Designing a minibinder for an Ignavibacteria tetratricopeptide repeat protein

An aspartate sits on a loop of this tetratricopeptide repeat protein from Ignavibacteria, offering its negative charge to an approaching binder. It shares the site with two loop arginines and a small hydrophobic patch on a helix.

The target sequence is: MNEMLGNQYFIARRFSEACNALEAAYLKNPLNFSIKKKLIICYLQTDQFERAFQSFYELISDNIEIIMNTDMLKDDCPCPEIIDQTIPELKSNSEAELIIKLGILWLYCDLEKSIHYFEKVPKTHQYYQSVNKILQIEKSQQTKRN

The starting minibinder, 64 residues long, is: NSAADREAARRIARQIDPFLDRGDESAAVDVFRHRKHLSPEARSLIIEAMGKRDPRFGERLAQQ

The predicted pose of the binder on its target:
């Protein structure tokens, strides 16, 4: 029930409603990484950046392929749309949080572009060390694909 | 006429239905409005299908 409702709101891009329902569903089944994958996007879109980053870090540390194997059509992924909205925002405001947001979102679509944005995170940022670990994981996937 | 357009339209119309069933017309519109990748033919098919279900809702989608 909660997962179906959350997926419906996610498809409608009603991210606050989706977040509430998907969180309830995730509590009942915390090994359902399909839900966690959607929650990361919901957190990004509802101003919960720290929760988004922590959830992303945990998920890719466990199994990065869950995100990398996203099917844009089958999963109705909003990531291309959100990326298109975020790039102009970054150009007018060079916040590191926006750079990290693009790094996260691009992993759903394109590994190389995810790496590209994460490499731009400044050394002074509180997440710099975690981003380096993300980059290690992501770059190991490039070797496998080469 | 594209089979891909007809299939996309049918899929999206079925995504709209639960919101109309619950009376959440705003969310039903949002399902349609966020689909920027749809061809004009697919959009027209969705509007037509929703208009058969509810003419006023079909008109609302046409204004999006």
């Amino acid at each position: 029930m909660n997962e179906m409702l959350g997926n419906q709101y996610f498809i409608a891009r009603r991210f606050s409603e989706a977040c509430n329902a998907l969180e309830a569903a995730y509590l009942k089944n915390p090994l359902n990484f399909s839900i966690k994958k959607k929650l990361i996007i919901c957190y990004l879109q509802t101003d919960q950046f720290e929760r988004a980053f922590q959830s992303f870090y945990e998920l890719i540390s466990d199994n990065i392929e869950i995100i990398m194997n996203t099917d844009m059509l089958k999963d109705d992924c909003p990531c291309p749309e959100i990326i298109d909205q975020t790039i102009p925002e970054l150009k007018s405001n060079s916040e590191a949080e926006l750079i990290i947001k693009l790094g996260i979102l691009w992993l759903y679509c394109d590994l190389e572009k995810s790496i590209h944005y994460f490499e731009k995170v400044p050394k002074t940022h509180q997440y710099y060390q975690s981003v380096n670990k993300i980059l290690q994981i992501e770059k190991s996937q490039q070797t496998k694909r080469n | 006429n594209s089979a891909a357009d007809r299939e996309a339209a049918r899929r999206i119309a079925r995504q709209i239905d639960p919101f109309l069933d619950r009376g959440d017309e705003s969310a039903a519109v949002d399902v349609f409005r966020h689909r920027k990748h749809l061809s004009p033919e697919a959009r027209s098919l969705i509007i037509e299908a929703m208009g058969k279900r509810d003419p006023r809702f079909g008109e609302r989608l046409a204004q999006q």

All structures here, and all verdicts on whether a mutation strengthens, weakens or maintains binding, come from computation rather than measurement.

At the start, binder R11, Q15 and R35 surround that aspartate, target D76. Binder F19 and V31 cover the patch formed by target Y9, I11 and A12, while binder D30 pairs with target R14. Each variant is built from, and compared with, the best design so far, called the parent.

1. What happens with F19->M and D24->F? The variant is predicted to bind far more weakly. In the parent, F19 on the first helix rests against target Q8, Y9 and A12, while binder loop residue D24 only grazes Y9. The variant cannot be placed reliably on the target, so the lost aromatic ring at 19 is only a possible cause.

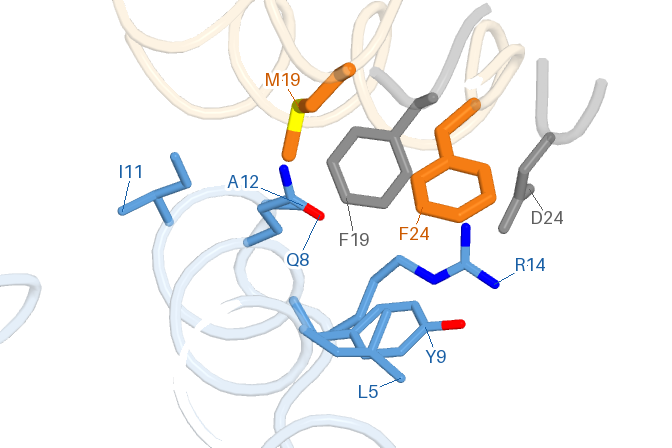
F19->M and D24->F, with old side chains in gray, new ones in orange and target residues, including Q8, Y9 and A12, in blue. These views use one predicted model apiece and draw its polar contacts as dashes; the discussion ignores those that don't recur across predictions.

2. How do R22->F and D30->T fare? They are predicted to impair binding severely. Binder R22 hydrogen bonds to target Q8, and D30, on the binder's second helix, forms a salt bridge with target R14. No dependable complex emerges, but phenylalanine cannot supply that hydrogen bond and threonine has no charge.

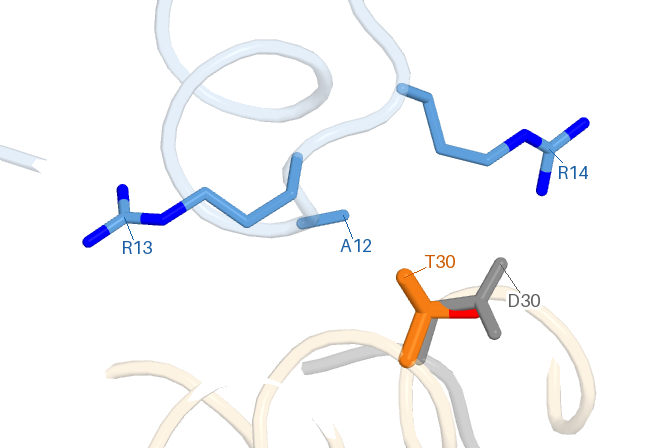
D30->T beside target A12, R13 and R14.

3. What if F19->M comes with H34->R? This pair is predicted to be very harmful. The parent's H34 lies against target R13, where another arginine might be repelled. With no trustworthy structure, that explanation cannot be separated from the loss of the binder's F19 ring.

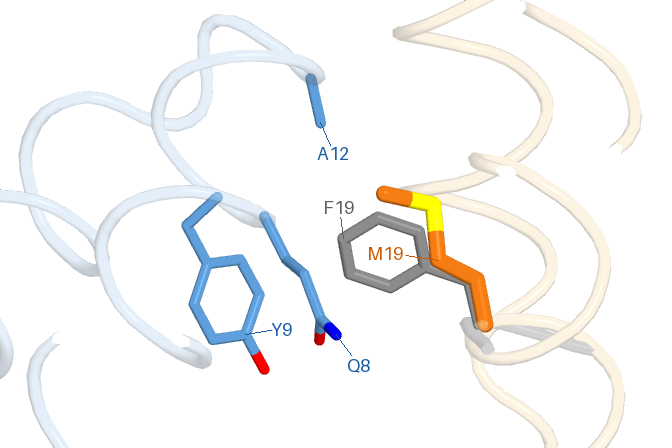
F19->M near target Q8, Y9 and A12, with the variant laid onto the parent's pose.

4. What do R11->H and A27->M do? They are predicted to improve binding, and both enter the parent. Binder R11 offers a salt bridge to target D76, whereas histidine hydrogen bonds to D76 and the backbone of target L73, nestling against both and K74. On the second helix, A27 hardly reaches the target, while methionine spans target Y9, A12 and R14.

Binder A8 and H37 also gain contacts, although Q15, P18 and F19 lose some. A closer fit at either mutated position could explain the gain.

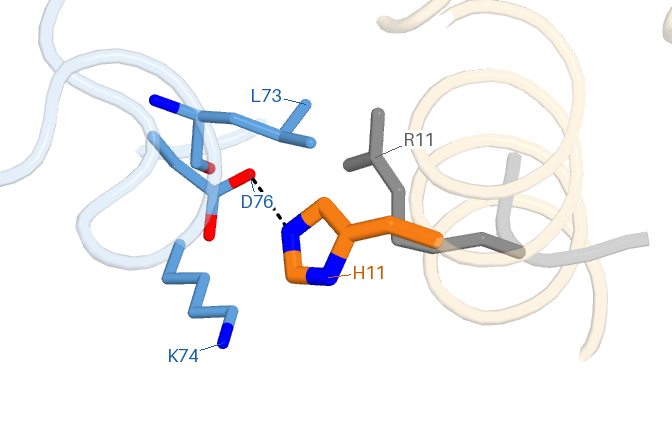
R11->H among target L73, K74 and D76.

5. Do A8->W and R22->S change anything? Binding is predicted to be much weaker. Binder A8 touches target L73, and tryptophan reaches target M72 as well. However, serine gives up the hydrogen bond to target Q8, and binder H11 loses its packing against target K74 and D76. These losses may outweigh the added hydrophobic contact.

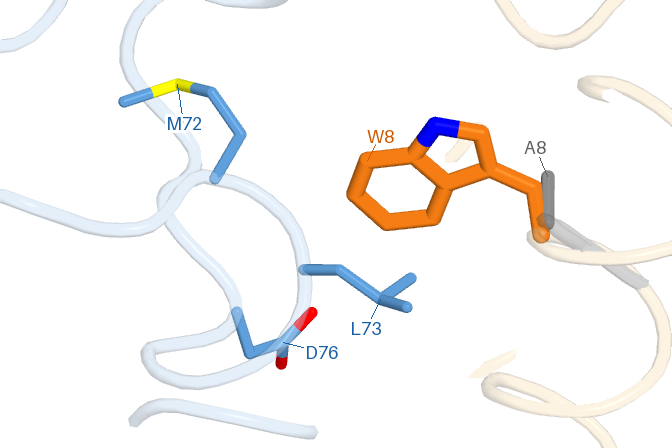
A8->W near target M72, L73 and D76, with the parent laid onto the new pose.

6. What comes of D30->W with H37->D? The variant is predicted to bind far more weakly. The parent's H37, in a loop, leans on target P80 and E81 and hydrogen bonds to target D84. The new arrangement is uncertain, but aspartate would bring negative charge to an acidic surface, and tryptophan cannot keep the salt bridge to target R14.

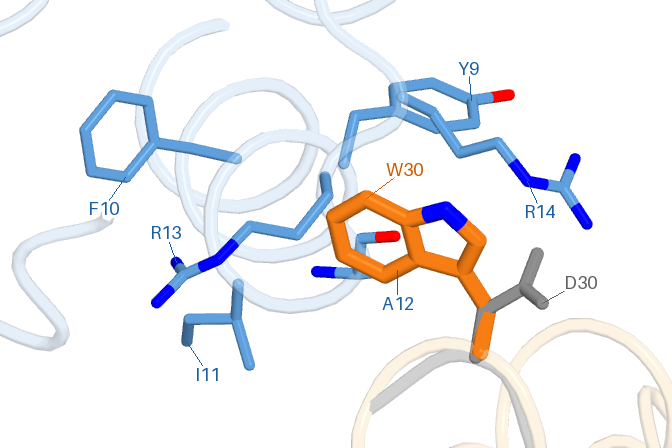
D30->W near target A12, R13 and R14, with the variant laid onto the parent's pose.

7. How about A8->V and D30->E? Together they are predicted to impair binding greatly. Valine keeps alanine's contact with target L73, but glutamate loses the salt bridge to target R14 and only brushes target A12. Binder S26 also loses its hydrogen bond to R14. Glutamate has aspartate's charge with one more carbon, which suggests that length matters here.

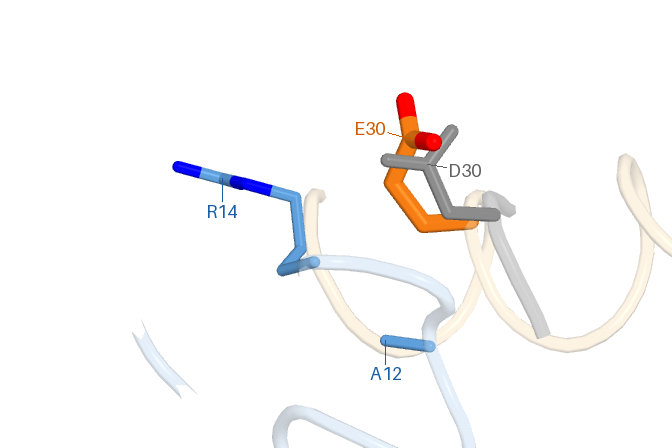
D30->E next to target A12 and R14.

8. Where do D30->Q and K36->E lead? Much weaker binding is predicted. The parent's loop residue K36 sits against target E81, so glutamate could set two acids side by side, while glutamine removes the charge facing target R14. Both remain inferences, as the variant has no convincing placement.

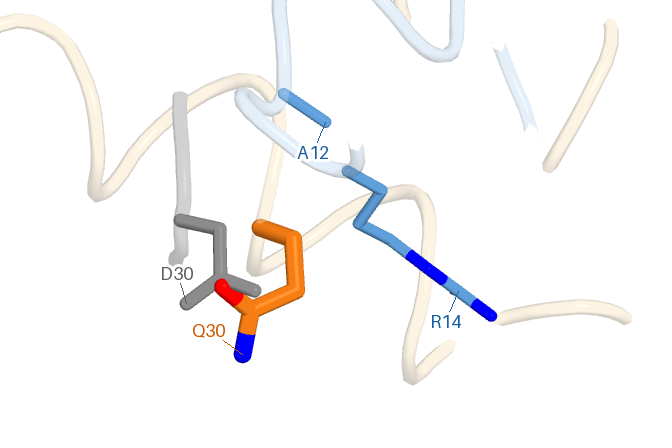
D30->Q with target A12 and R14.

9. What is the effect of N1->S and P18->Q? The variant is predicted to bind more tightly and becomes the parent. Neither new residue holds a steady contact with the target, and the old P18 only skims target Q8. Binder H37 gains a backbone hydrogen bond to target E81, while binder H11 loses some packing. The contacts offer no clear explanation, though removing a proline may steady the first helix.

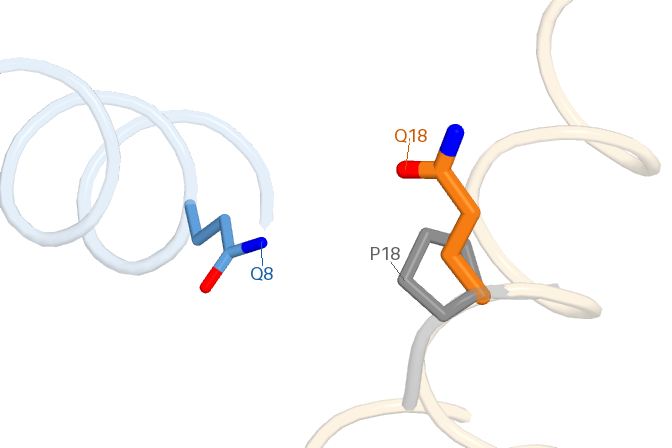
P18->Q beside target Q8.

10. How does the design respond to I12->V and R35->I? The pair is predicted to be very harmful. In the parent, I12 touches target L73, and R35 both pairs with target D76 and hydrogen bonds to the backbone of target I11. The variant's contacts are unresolved, but an isoleucine side chain can make neither polar interaction.

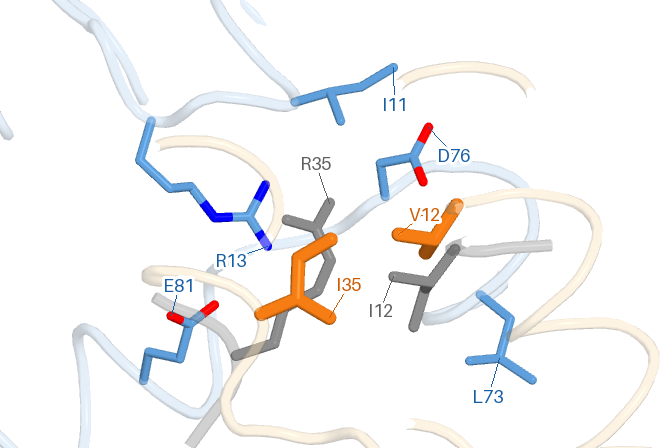
R35->I and I12->V with target I11, R13, L73 and D76.

11. What about R35->D with K36->V? These mutations are predicted to impair binding sharply. Binder R35 lies near the like charge of target R13, so an acid could seem attractive, but it would also face target D76. The parent's K36 makes a backbone hydrogen bond to target E81, and without a reliable model its fate is unknown.

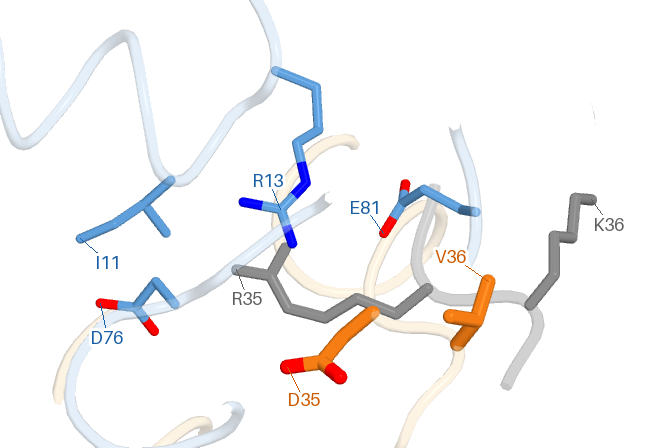
R35->D and K36->V with target I11, R13, D76 and E81.

12. Does pairing V31->L with R35->Q make a difference? The variant is predicted to bind far more weakly. Binder V31 fits against target I11 and A12, where leucine may be too bulky. Glutamine can donate hydrogen bonds but cannot form a salt bridge with target D76. No credible complex is available to tell these effects apart.

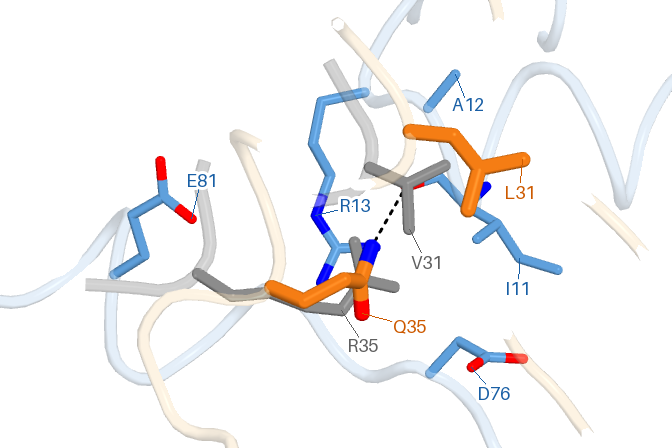
R35->Q and V31->L around target I11, A12, R13 and D76.

13. What follows from I12->V and H34->G? They are predicted to be helpful, and both are carried forward. Valine gives up the contact with target L73, and glycine, unlike histidine, scarcely meets target R13. Meanwhile, binder Q15 regains its hydrogen bond to target D76, so smaller residues may let their neighbours settle better. Since I12->V is tolerated here, R35->I looks the likelier problem in variant 10.

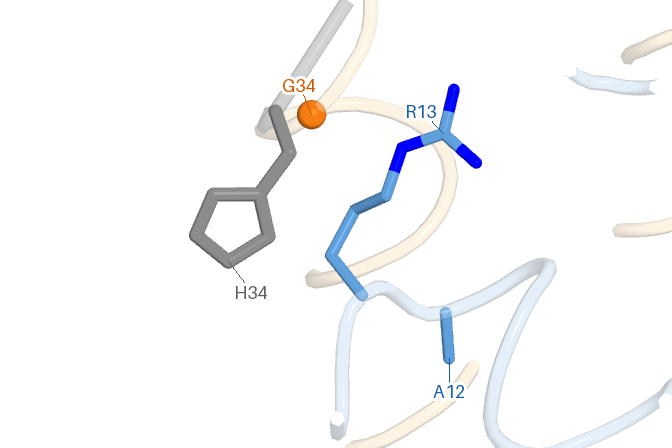
H34->G beside target A12 and R13.

14. How do E7->R and M27->E play out? They are predicted to weaken binding greatly. Binder E7 only grazes target L73, whereas binder M27 covers target Y9, A12 and R14. The variant's position is uncertain, but a charged residue at 27 plausibly suits this partly hydrophobic surface poorly.

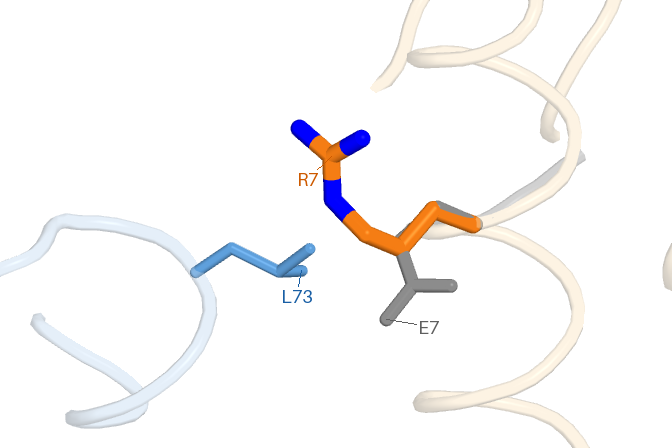
E7->R near target L73, with the variant laid onto the parent's pose.

15. And if M27->E accompanies D30->E? The combination is predicted to be very harmful. The binder docks differently, and neither glutamate keeps a steady contact, so the methionine packing and the salt bridge to target R14 both disappear. Simply offering more negative charge to that arginine appears insufficient.

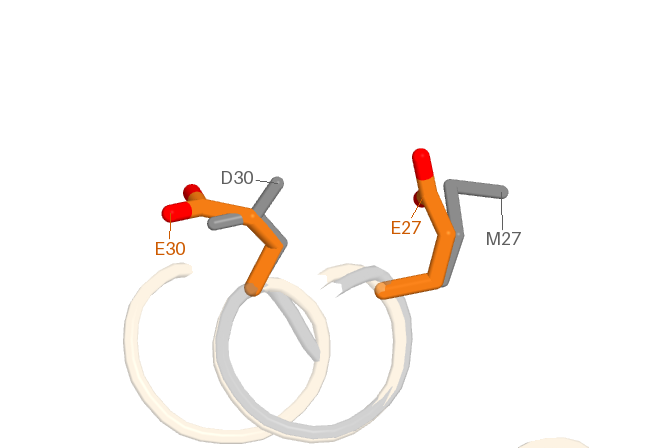
M27->E and D30->E, with the parent laid onto the new pose.

16. What do E7->I and K36->R bring? They are predicted to be harmless, leaving binding about the same, and the parent stays. Position 7 still only brushes target L73, and arginine preserves both lysine's charge and its backbone hydrogen bond to target E81.

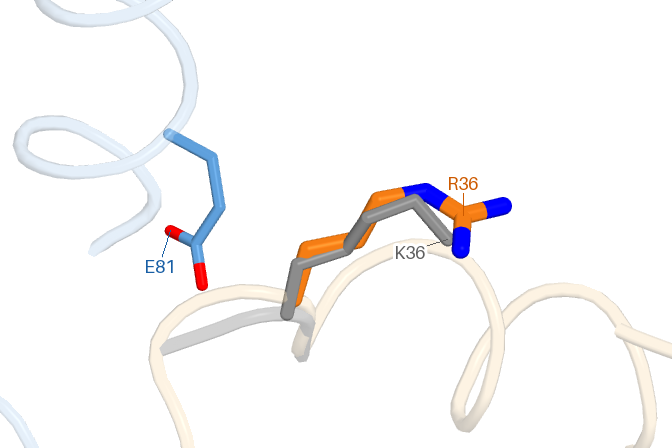
K36->R next to target E81.

17. How does Q15->E combine with D30->N? This variant is predicted to bind much more weakly. Binder Q15 rests on target I11 and hydrogen bonds to target D76, which glutamate would probably repel. Asparagine keeps aspartate's shape but lacks the charge to pair with target R14. With no reliable structure, either could be responsible.

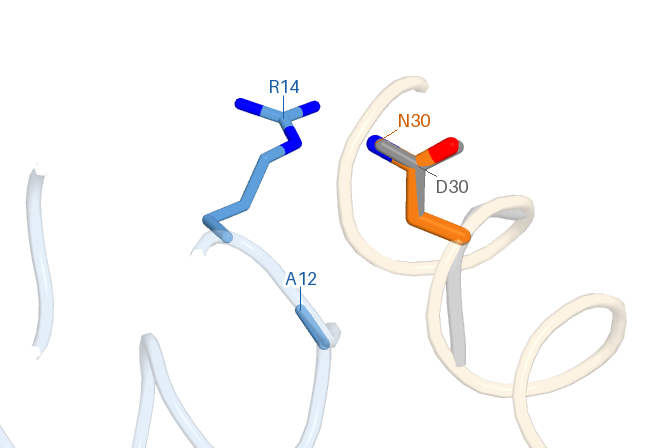
D30->N near target A12 and R14, with the variant laid onto the parent's pose.

The best design is variant 13, predicted to bind far more tightly than the start, with a confidently modelled interface. It carries N1->S, R11->H, I12->V, P18->Q, A27->M and H34->G.

Its sequence is: SSAADREAARHVARQIDQFLDRGDESMAVDVFRGRKHLSPEARSLIIEAMGKRDPRFGERLAQQ

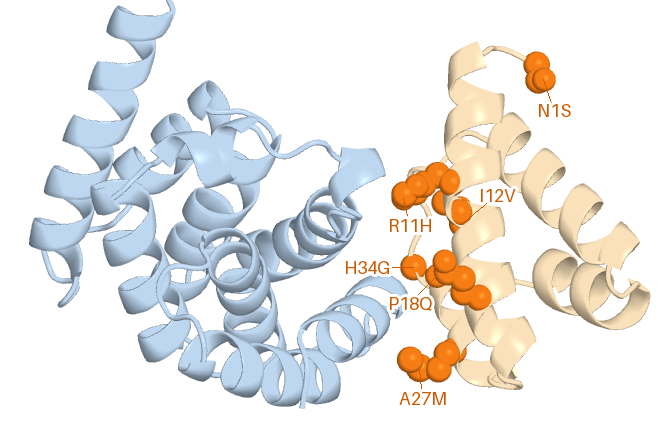
The final complex, with the target in pale blue, the binder in pale orange and side chains that differ from the start as orange spheres.

So what does this target want? Because the mutations come in pairs, preferences at single positions are inferences. Around target D76, the predictions favor hydrogen-bonding side chains at binder positions 11 and 15, histidine and glutamine, together with arginine at 35. Opposite target R14, they favor a short acid, binder D30, supported by S26.

Over the target's helical patch, they favor the binder's hydrophobic F19, M27 and V31, with R22 hydrogen bonding to target Q8. Near target E81 and D84, they favor lysine or arginine at binder position 36 and histidine at 37. They argue against placing acids opposite the target's acids, putting negative charge at 27, or replacing binder D30 or R35, even with a close chemical relative of the aspartate.